The starting design is an antibody Fv, a heavy-chain and a light-chain variable domain, set against dynein light chain from Amniota. All structures and binding outcomes here are computed, not measured.

Target sequence: MGENKAEIKDTDMTDEMQKQAVQCALQALEQHSPECNVAANIKREFDRRYSPTWHCVVGRNFSSCVTHETNHFIFAYLGHVALLLFKSS

Starting design: VH: QVQLVQSGAEVKKPGSSVKVSCKASGGIFIDYIISWVRQAPGQGLEWMGGIDLYYGTPNYAQKFQGRVTITADESTSTAYMELSSLRSEDTAVYYCARSKKTRPSFDFWGQGTLVTVSS VL: DIVMTQSPDSLAVSLGERATINCKSSQSFEIIGIKLEVVAWYQQKPGQPPKLLIYWGSDRASGVPDRFSGSGSGTDFTLTISSLQAEDVAVYYCQQTYTLPRTFGQGTKVEIK

Predicted complex (target, then binder):
């Protein structure tokens, strides 16, 4: 990764939380791991930093509809990969 | 209780190879990336490469591409760095260090392995 | 490769006084208008491996005293020791974690004045 092809499509997170989500995801994507492993690592980091329970989907060309806690949702593109990260319950 | 224990100091001749080991304990080995960072006498820190312990996929700094091989053995919780075609400027302390994929800062370091390449 | 440039190269500070180390990157760590804090700071004493002090620009590693703080974003990053203690005599390195290869600053030696 090293390309600045990213776009936040929708979020209600604070600016600080958006930064943490983007940093966390970019770091996890560097190692060419399968997307399920990337998602697991991001979820675990957010559970640690912001308390459970977070859910994460990483993939290509998907749509989503989720129910989330207020101020705990982000959907973004990071290069060719979509990131969905949200807290529920 | 997290520890990274490296193999002992080595004295090598120019043109030879060295293989340094780094044994991890006190955590789940496959959750981490092990990186190798060297420090020449009186000099700063230089990242050589690292390996994703789950997938066994290494990344190398361009400077070392073709001379360095980083591998890992899950059964022994040990990572290895092999540097070939040694030169006198490769004399350095070689550290292994670990990070999480989401936090690539190095939270634990091995004790270092001095490799001396004598002319 | 991203070049990390520290200033000063060495610094002498009286006990109890503030020490400030700067680190500047050769490119801005920014994506989508978000300036990232993808810098770590390490302390290294003679004969020892580096020790992580700060990660993600401002987060203190476990067991690191409150007198150590990090700040900055984009291209300009700072490590501050608010009240220098005798045990803080060491060389300090910044490191970018924005991309591969990982690169370090050249180091800043901190001494008691």
């Amino acid at each position: 990764m090293g390309e600045n092809k990213a776009e936040i499509k929708d979020t209600d997170m604070t600016d600080e939380m958006q930064k943490q989500a983007v940093q966390c995801a970019l770091q996890a994507l560097e190692q060419h791991s399968p997307e399920c492993n990337v998602a697991a690592n991001i979820k675990r980091e957010f559970d640690r930093r912001y308390s459970p329970t977070w859910h994460c989907v990483v993939g290509r060309n998907f749509s989503s509809c989720v129910t989330h806690e207020t101020n705990h949702f982000i959907f973004a593109y990071l290069g060719h990969v979509a990131l969905l990260l949200f807290k529920s319950s | 209780q997290v520890q990274l224990v490296q193999s002992g100091a080595e004295v090598k001749k120019p043109g030879s190879s060295v293989k340094v080991s780094c044994k991890a304990s006190g955590g789940i080995f496959i959750d981490y990336i092990i990186s190798w960072v060297r420090q020449a006498p009186g000099q700063g820190l230089e990242w050589m490469g690292g390996i994703d312990l789950y997938y066994g996929t290494p990344n190398y700094a361009q400077k070392f591409q073709g001379r360095v091989t980083i591998t890992a053995d899950e059964s022994t919780s040990t990572a290895y760095m092999e540097l070939s075609s040694l030169r006198s400027e490769d004399t350095a302390v070689y550290y292994c260090a670990r990070s999480k994929k989401t936090r690539p800062s190095f939270d634990f370091w091995g004790q270092g392995t001095l490799v001396t390449v004598s002319s | 490769d991203i070049v990390m440039t520290q200033s000063p190269d060495s610094l002498a500070v009286s006990l109890g006084e503030r020490a400030t180390i700067n680190c500047k990157s050769s490119q801005s760590f920014e994506i989508i208008g978000i300036k990232l804090e993808v810098v770590a700071w390490y302390q290294q004493k003679p004969g020892q491996p580096p020790k992580l002090l700060i990660y993600w620009g401002s987060d203190r590693a476990s067991g690191v005293p409150d007198r150590f703080s990090g700040s900055g974003s984009g291209t300009d990053f700072t490590l501050t020791i608010s009240s220098l203690q005798a045990e803080d005599v060491a060389v300090y390195y910044c490191q970018q974690t924005y991309t591969l290869p990982r690169t370090f600053g050249q180091g800043t030696k901190v001494e008691i004045k």

Numbering runs sequentially along each chain, and "heavy-chain" and "light-chain" always refer to the antibody. The Fv lies across two target helices. Light-chain CDR-L1 reaches from target Lys19 and Gln23 to the strand at Ala6 to Ile8, while CDR-L3 meets target Gln27 and Glu30. Heavy-chain CDR-H2 sits near target Ser33, and CDR-H3 touches both helices. Each step changes the template, the best design so far, and is compared with it.

Could heavy-chain Arg103Lys weaken the interaction with the target?

Result: Yes, it is predicted to weaken it. In the template, this CDR-H3 arginine rests against target Glu45 and forms a salt bridge with it, despite the like charge of target Arg48 nearby. Lysine keeps the charge but lacks the broad guanidinium group, which may matter here. The variant cannot be placed reliably, and we keep arginine.

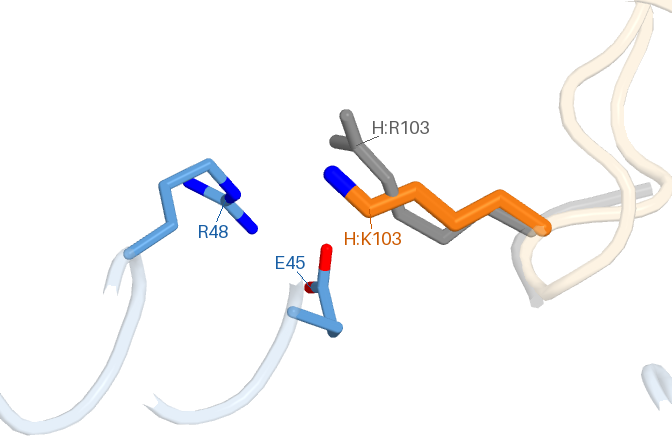
Heavy-chain Arg103Lys beside target Glu45 and Arg48, with the old side chain gray, the new one orange and target residues blue. Only one of the repeated predictions is pictured each time, with dashes for its possible hydrogen bonds; the text goes by what most predictions agree on, which may be fewer bonds.

Does light-chain Glu37Asn favour or disfavour binding?

Result: It disfavours predicted binding. This CDR-L1 glutamate makes a salt bridge with target Lys19, and its backbone hydrogen-bonds to target Gln23. Shorter, neutral asparagine cannot form that bridge. This is a plausible cause, though the variant's position is uncertain. Glutamate stays.

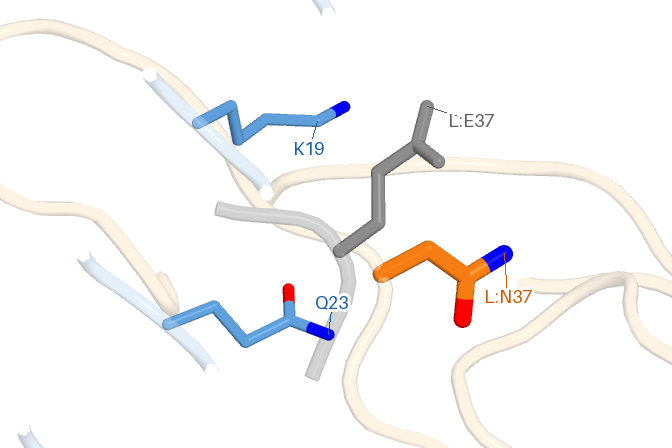
Light-chain Glu37Asn with target Lys19 and Gln23.

What's the binding verdict on light-chain Ile34Asp?

Result: Unfavourable, with weaker binding expected. The isoleucine, also in CDR-L1, leans on target Lys19. Aspartate might seem a natural partner for lysine, but no trustworthy pose emerges. Perhaps a charge is too costly to shield from water here. The template is unchanged.

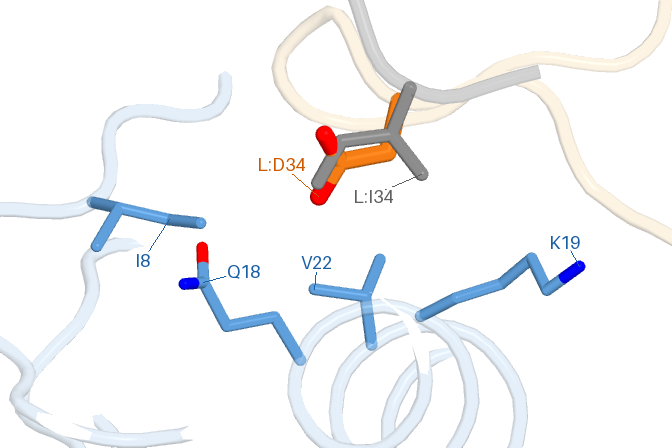
Light-chain Ile34Asp overlaid on the template's pose, with target Ile8, Gln18, Lys19 and Val22.

Does heavy-chain Tyr55Asn, together with light-chain Tyr55Trp, improve complementarity at the interface?

Result: No, predicted binding worsens. The heavy-chain tyrosine, in CDR-H2, covers target Ser33, Pro34 and Asn37, while the light-chain one, in the framework, only grazes target Arg48. One change removes a ring and the other enlarges one. We cannot tell which hurts, the new contacts are unresolved, and neither change is kept.

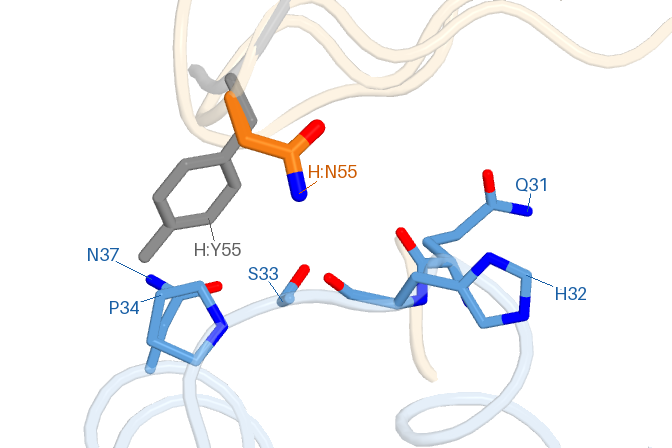
Heavy-chain Tyr55Asn overlaid on the template's pose, with target Gln31 to Pro34 and Asn37.

Could heavy-chain Asp52Asn and Tyr55Leu give the binder a tighter hold?

Result: No, the modelled hold is looser. Heavy-chain Asp52 hydrogen-bonds to target Ser33, which the tyrosine also touches. Asparagine gives up the charge and leucine the flat ring, so either could unsettle CDR-H2. With no dependable pose, the cause stays open, and we drop both.

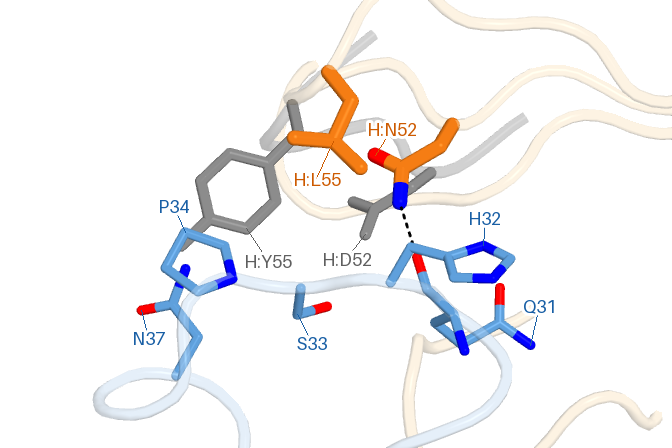
Heavy-chain Asp52Asn and Tyr55Leu with target Gln31 to Pro34 and Asn37.

Could heavy-chain Tyr55Ile with light-chain Ile34Tyr weaken the interaction?

Result: Yes, the prediction is weaker binding. The pair removes the ring over target Pro34 and puts a bulky one where isoleucine met target Lys19. The variant finds no convincing placement and is set aside. Heavy-chain Tyr55 may need its ring, but each replacement so far has come with a second change.

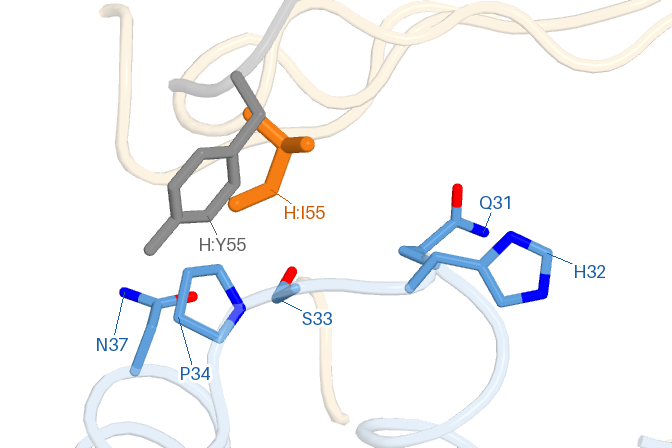
Heavy-chain Tyr55Ile overlaid on the template's pose, with target Gln31 to Pro34 and Asn37.

Does light-chain Ile34Thr favour or disfavour binding?

Result: It favours predicted binding. The pose shifts, and threonine rests on target Ile8, where isoleucine had touched target Lys19. Heavy-chain Asp31 gains a salt bridge with target Arg48, and heavy-chain Asp52 a hydrogen bond to target His32. Heavy-chain Tyr55 leaves target Ser33 and Pro34, and heavy-chain Thr102 leaves target Asn41.

Threonine is smaller than isoleucine and, unlike aspartate, uncharged, which may let the loop settle against the strand. The benefit could be spread across the rearranged interface. This becomes the template.

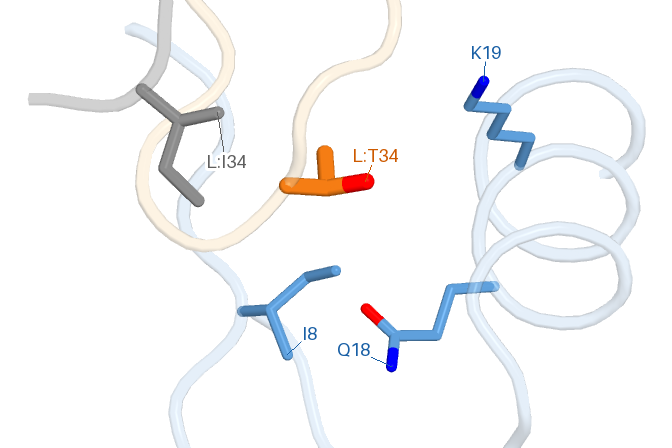
Light-chain Ile34Thr with target Ile8, Gln18 and Lys19, the old binder laid onto the new pose.

What's the binding verdict on light-chain Leu100Gly?

Result: Favourable, with stronger binding expected. This CDR-L3 leucine presses on target Glu30 and hydrogen-bonds to it through the backbone. Glycine keeps only the bond. The contacts alone do not explain the gain, though removing a greasy group beside a carboxylate, or freeing the backbone, might help. We carry glycine forward.

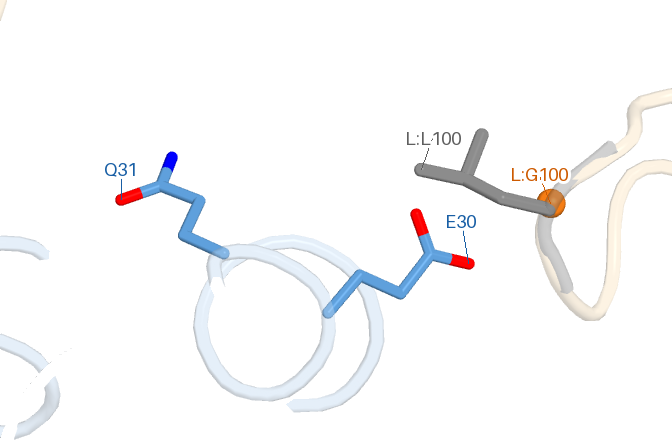
Light-chain Leu100Gly with target Glu30 and Gln31.

Does light-chain Val38Pro improve complementarity?

Result: No, predicted binding is about the same. In this template the CDR-L1 valine only brushes target Gln23, as does proline. Light-chain Trp56 loses contact with target Glu16, at no evident cost. The position seems peripheral, and valine stays.

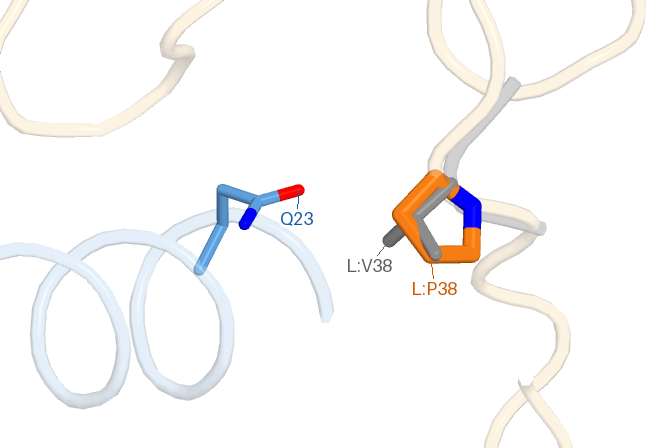
Light-chain Val38Pro with target Gln23.

Could heavy-chain Lys100Glu and Thr102Ser give a tighter hold?

Result: Yes, the modelled hold is tighter. In CDR-H3, the lysine sat near the like charge of target Arg49. Glutamate forms salt bridges with both target Arg48 and Arg49, although it lies near target Glu45. Serine keeps threonine's contacts with target Gln20, Cys24 and Glu45, including the hydrogen bond to Gln20, and adds hydrogen bonds to target Glu45 and Arg49.

In exchange, heavy-chain Asp31 loses its bridge to target Arg48, and heavy-chain Arg103 comes near target Arg49. Better charge matching and a less crowded hydroxyl could both contribute, so neither gets sole credit. Both enter the template.

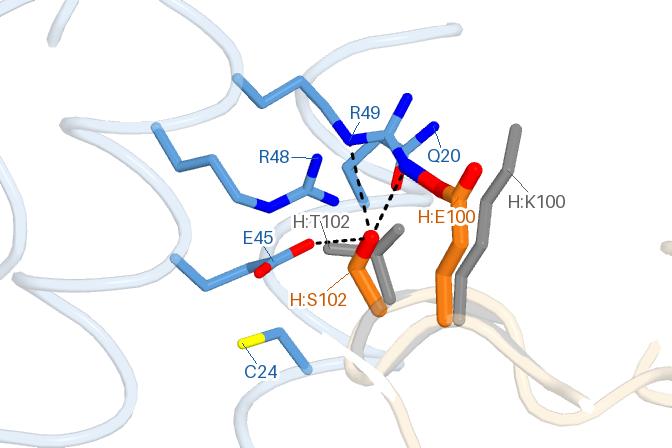
Heavy-chain Lys100Glu and Thr102Ser with target Gln20, Cys24, Glu45, Arg48 and Arg49.

Could heavy-chain Lys101Phe weaken the interaction?

Result: Unlikely; predicted binding stays similar. This CDR-H3 lysine touches target Glu45 near the like charge of target Arg44. Phenylalanine spreads over target Cys24, Gln27, Ala28, Gln31, Asn41 and Glu45, and its backbone bonds to Gln27. Elsewhere, polar contacts form while some packing is lost. Covering so many polar groups may offset the ring's added contact. Lysine remains.

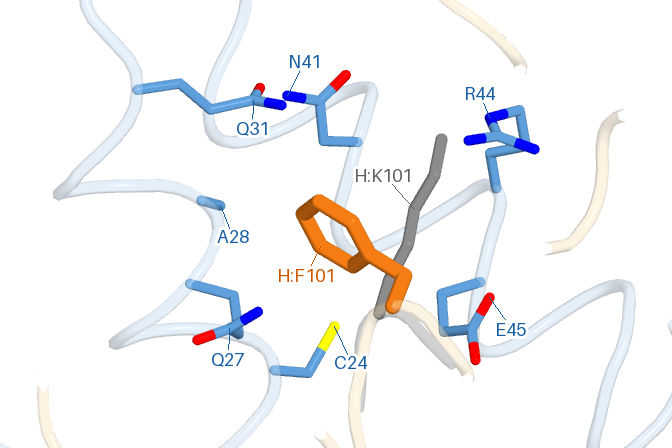
Heavy-chain Lys101Phe with target Cys24, Gln27, Ala28, Gln31, Asn41, Arg44 and Glu45.

Does heavy-chain Lys101His with light-chain Gly100Thr favour or disfavour binding?

Result: It is predicted to do neither. Histidine keeps the contact with target Glu45 and hydrogen-bonds to target Asn41 and, through its backbone, to target Gln27. Threonine adds a side-chain bond to target Glu30 alongside the backbone one. These bonds may merely replace bonds to water, or the changes may cancel. The template stands.

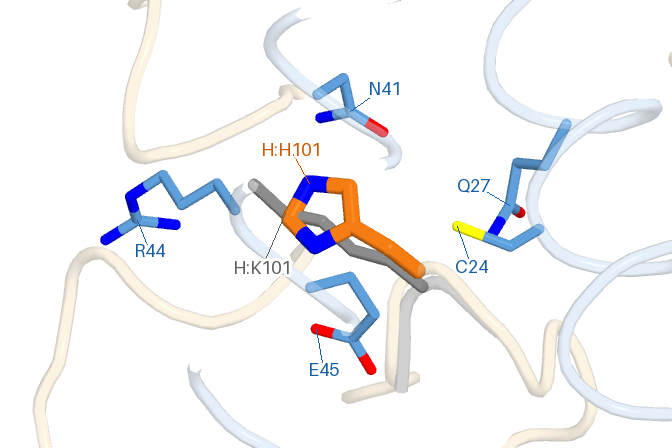
Heavy-chain Lys101His with target Cys24, Gln27, Asn41, Arg44 and Glu45.

What's the binding verdict on heavy-chain Tyr54Phe?

Result: Indifferent, with no real change expected. Both rings at this CDR-H2 position lie against target Arg44, and phenylalanine also reaches target Asn41. Neighbouring heavy-chain residues gain some packing too. The hydroxyl appears dispensable, but removing it brings no advantage, so tyrosine stays.

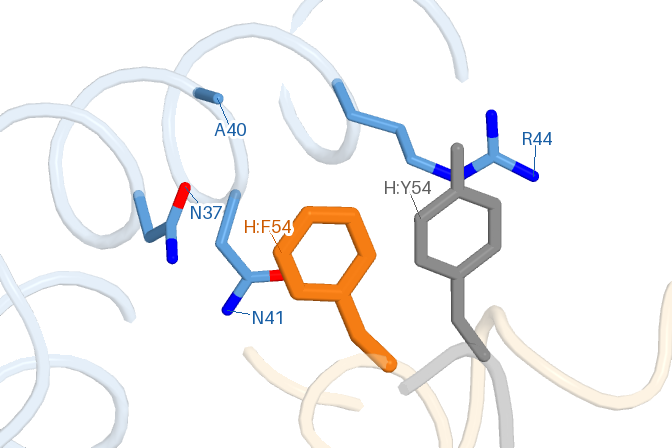
Heavy-chain Tyr54Phe with target Asn37, Ala40, Asn41 and Arg44.

Do light-chain Glu30Tyr and Thr34Ile improve complementarity?

Result: No, predicted binding worsens. The CDR-L1 glutamate lies against target Lys5 and pairs backbone to backbone with target Ala6, whereas tyrosine only skims Ala6. Isoleucine touches target Gln18 and Lys19 as well as Ile8. Light-chain Asp59 loses its salt bridge to target Lys19, and light-chain Tyr98 its bond to the backbone of target Asn4. Loosened strand pairing is a plausible cause, but either change could be responsible, and both are dropped.

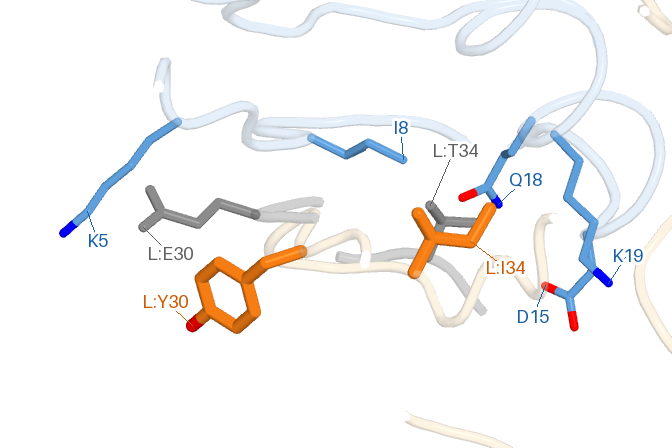
Light-chain Glu30Tyr and Thr34Ile with target Lys5, Ile8, Asp15, Gln18 and Lys19.

Could light-chain Glu30Gln give a tighter hold?

Result: No, the modelled hold stays similar. Glutamine preserves both the contact with target Lys5 and the backbone bond to target Ala6. Shape and backbone pairing therefore seem to matter more here than charge. We keep glutamate.

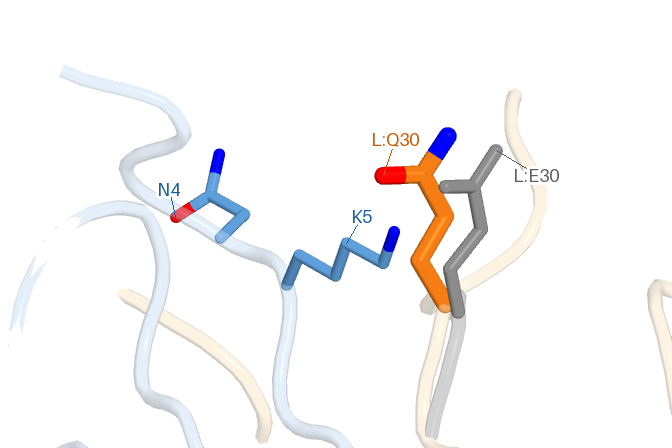
Light-chain Glu30Gln with target Asn4 and Lys5.

The best design carries light-chain Ile34Thr and Leu100Gly with heavy-chain Lys100Glu and Thr102Ser. Its predicted binding is far better than the start's, and its modelled interface is moderately confident.

Final design: VH: QVQLVQSGAEVKKPGSSVKVSCKASGGIFIDYIISWVRQAPGQGLEWMGGIDLYYGTPNYAQKFQGRVTITADESTSTAYMELSSLRSEDTAVYYCARSEKSRPSFDFWGQGTLVTVSS VL: DIVMTQSPDSLAVSLGERATINCKSSQSFEIIGTKLEVVAWYQQKPGQPPKLLIYWGSDRASGVPDRFSGSGSGTDFTLTISSLQAEDVAVYYCQQTYTGPRTFGQGTKVEIK

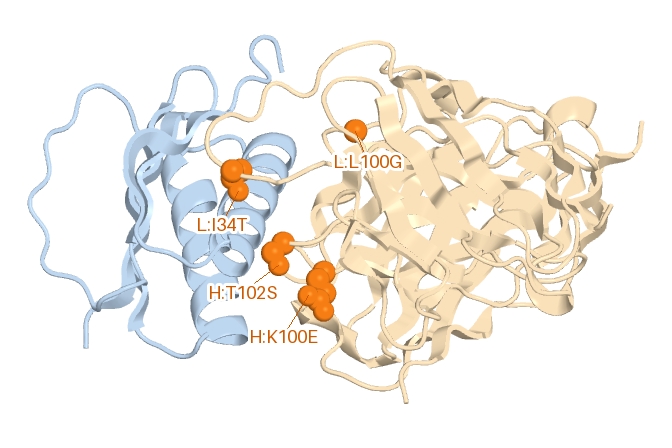
The whole final complex, with the target pale blue, the binder pale orange and side chains that differ from the start as orange spheres.

So what does this target want? Along its strand, the predictions favour backbone pairing of light-chain Glu30 and Ile32 with target Ala6 and Ile8, with small, neutral threonine at light-chain 34. At target Glu30, they favour a backbone bond from light-chain Gly100 and a salt bridge from light-chain Arg102. Between these sites, light-chain Trp56 covers target Glu16, Lys19 and Gln20, and light-chain Asp59 pairs with Lys19.

For target Arg44, Arg48 and Arg49, the models favour acidic partners at heavy-chain 31 and 100, a ring at heavy-chain 54 and a small hydroxyl at heavy-chain 102, the choices at 100 and 102 having been tested only together.

They argue against aspartate at light-chain 34 and, at least in the starting pose, against heavy-chain Arg103Lys and light-chain Glu37Asn. More tentatively, they discourage removing the ring at heavy-chain 55 or adding one at light-chain 30 or 34. Extra contacts alone, as at heavy-chain 101, bring no predicted gain.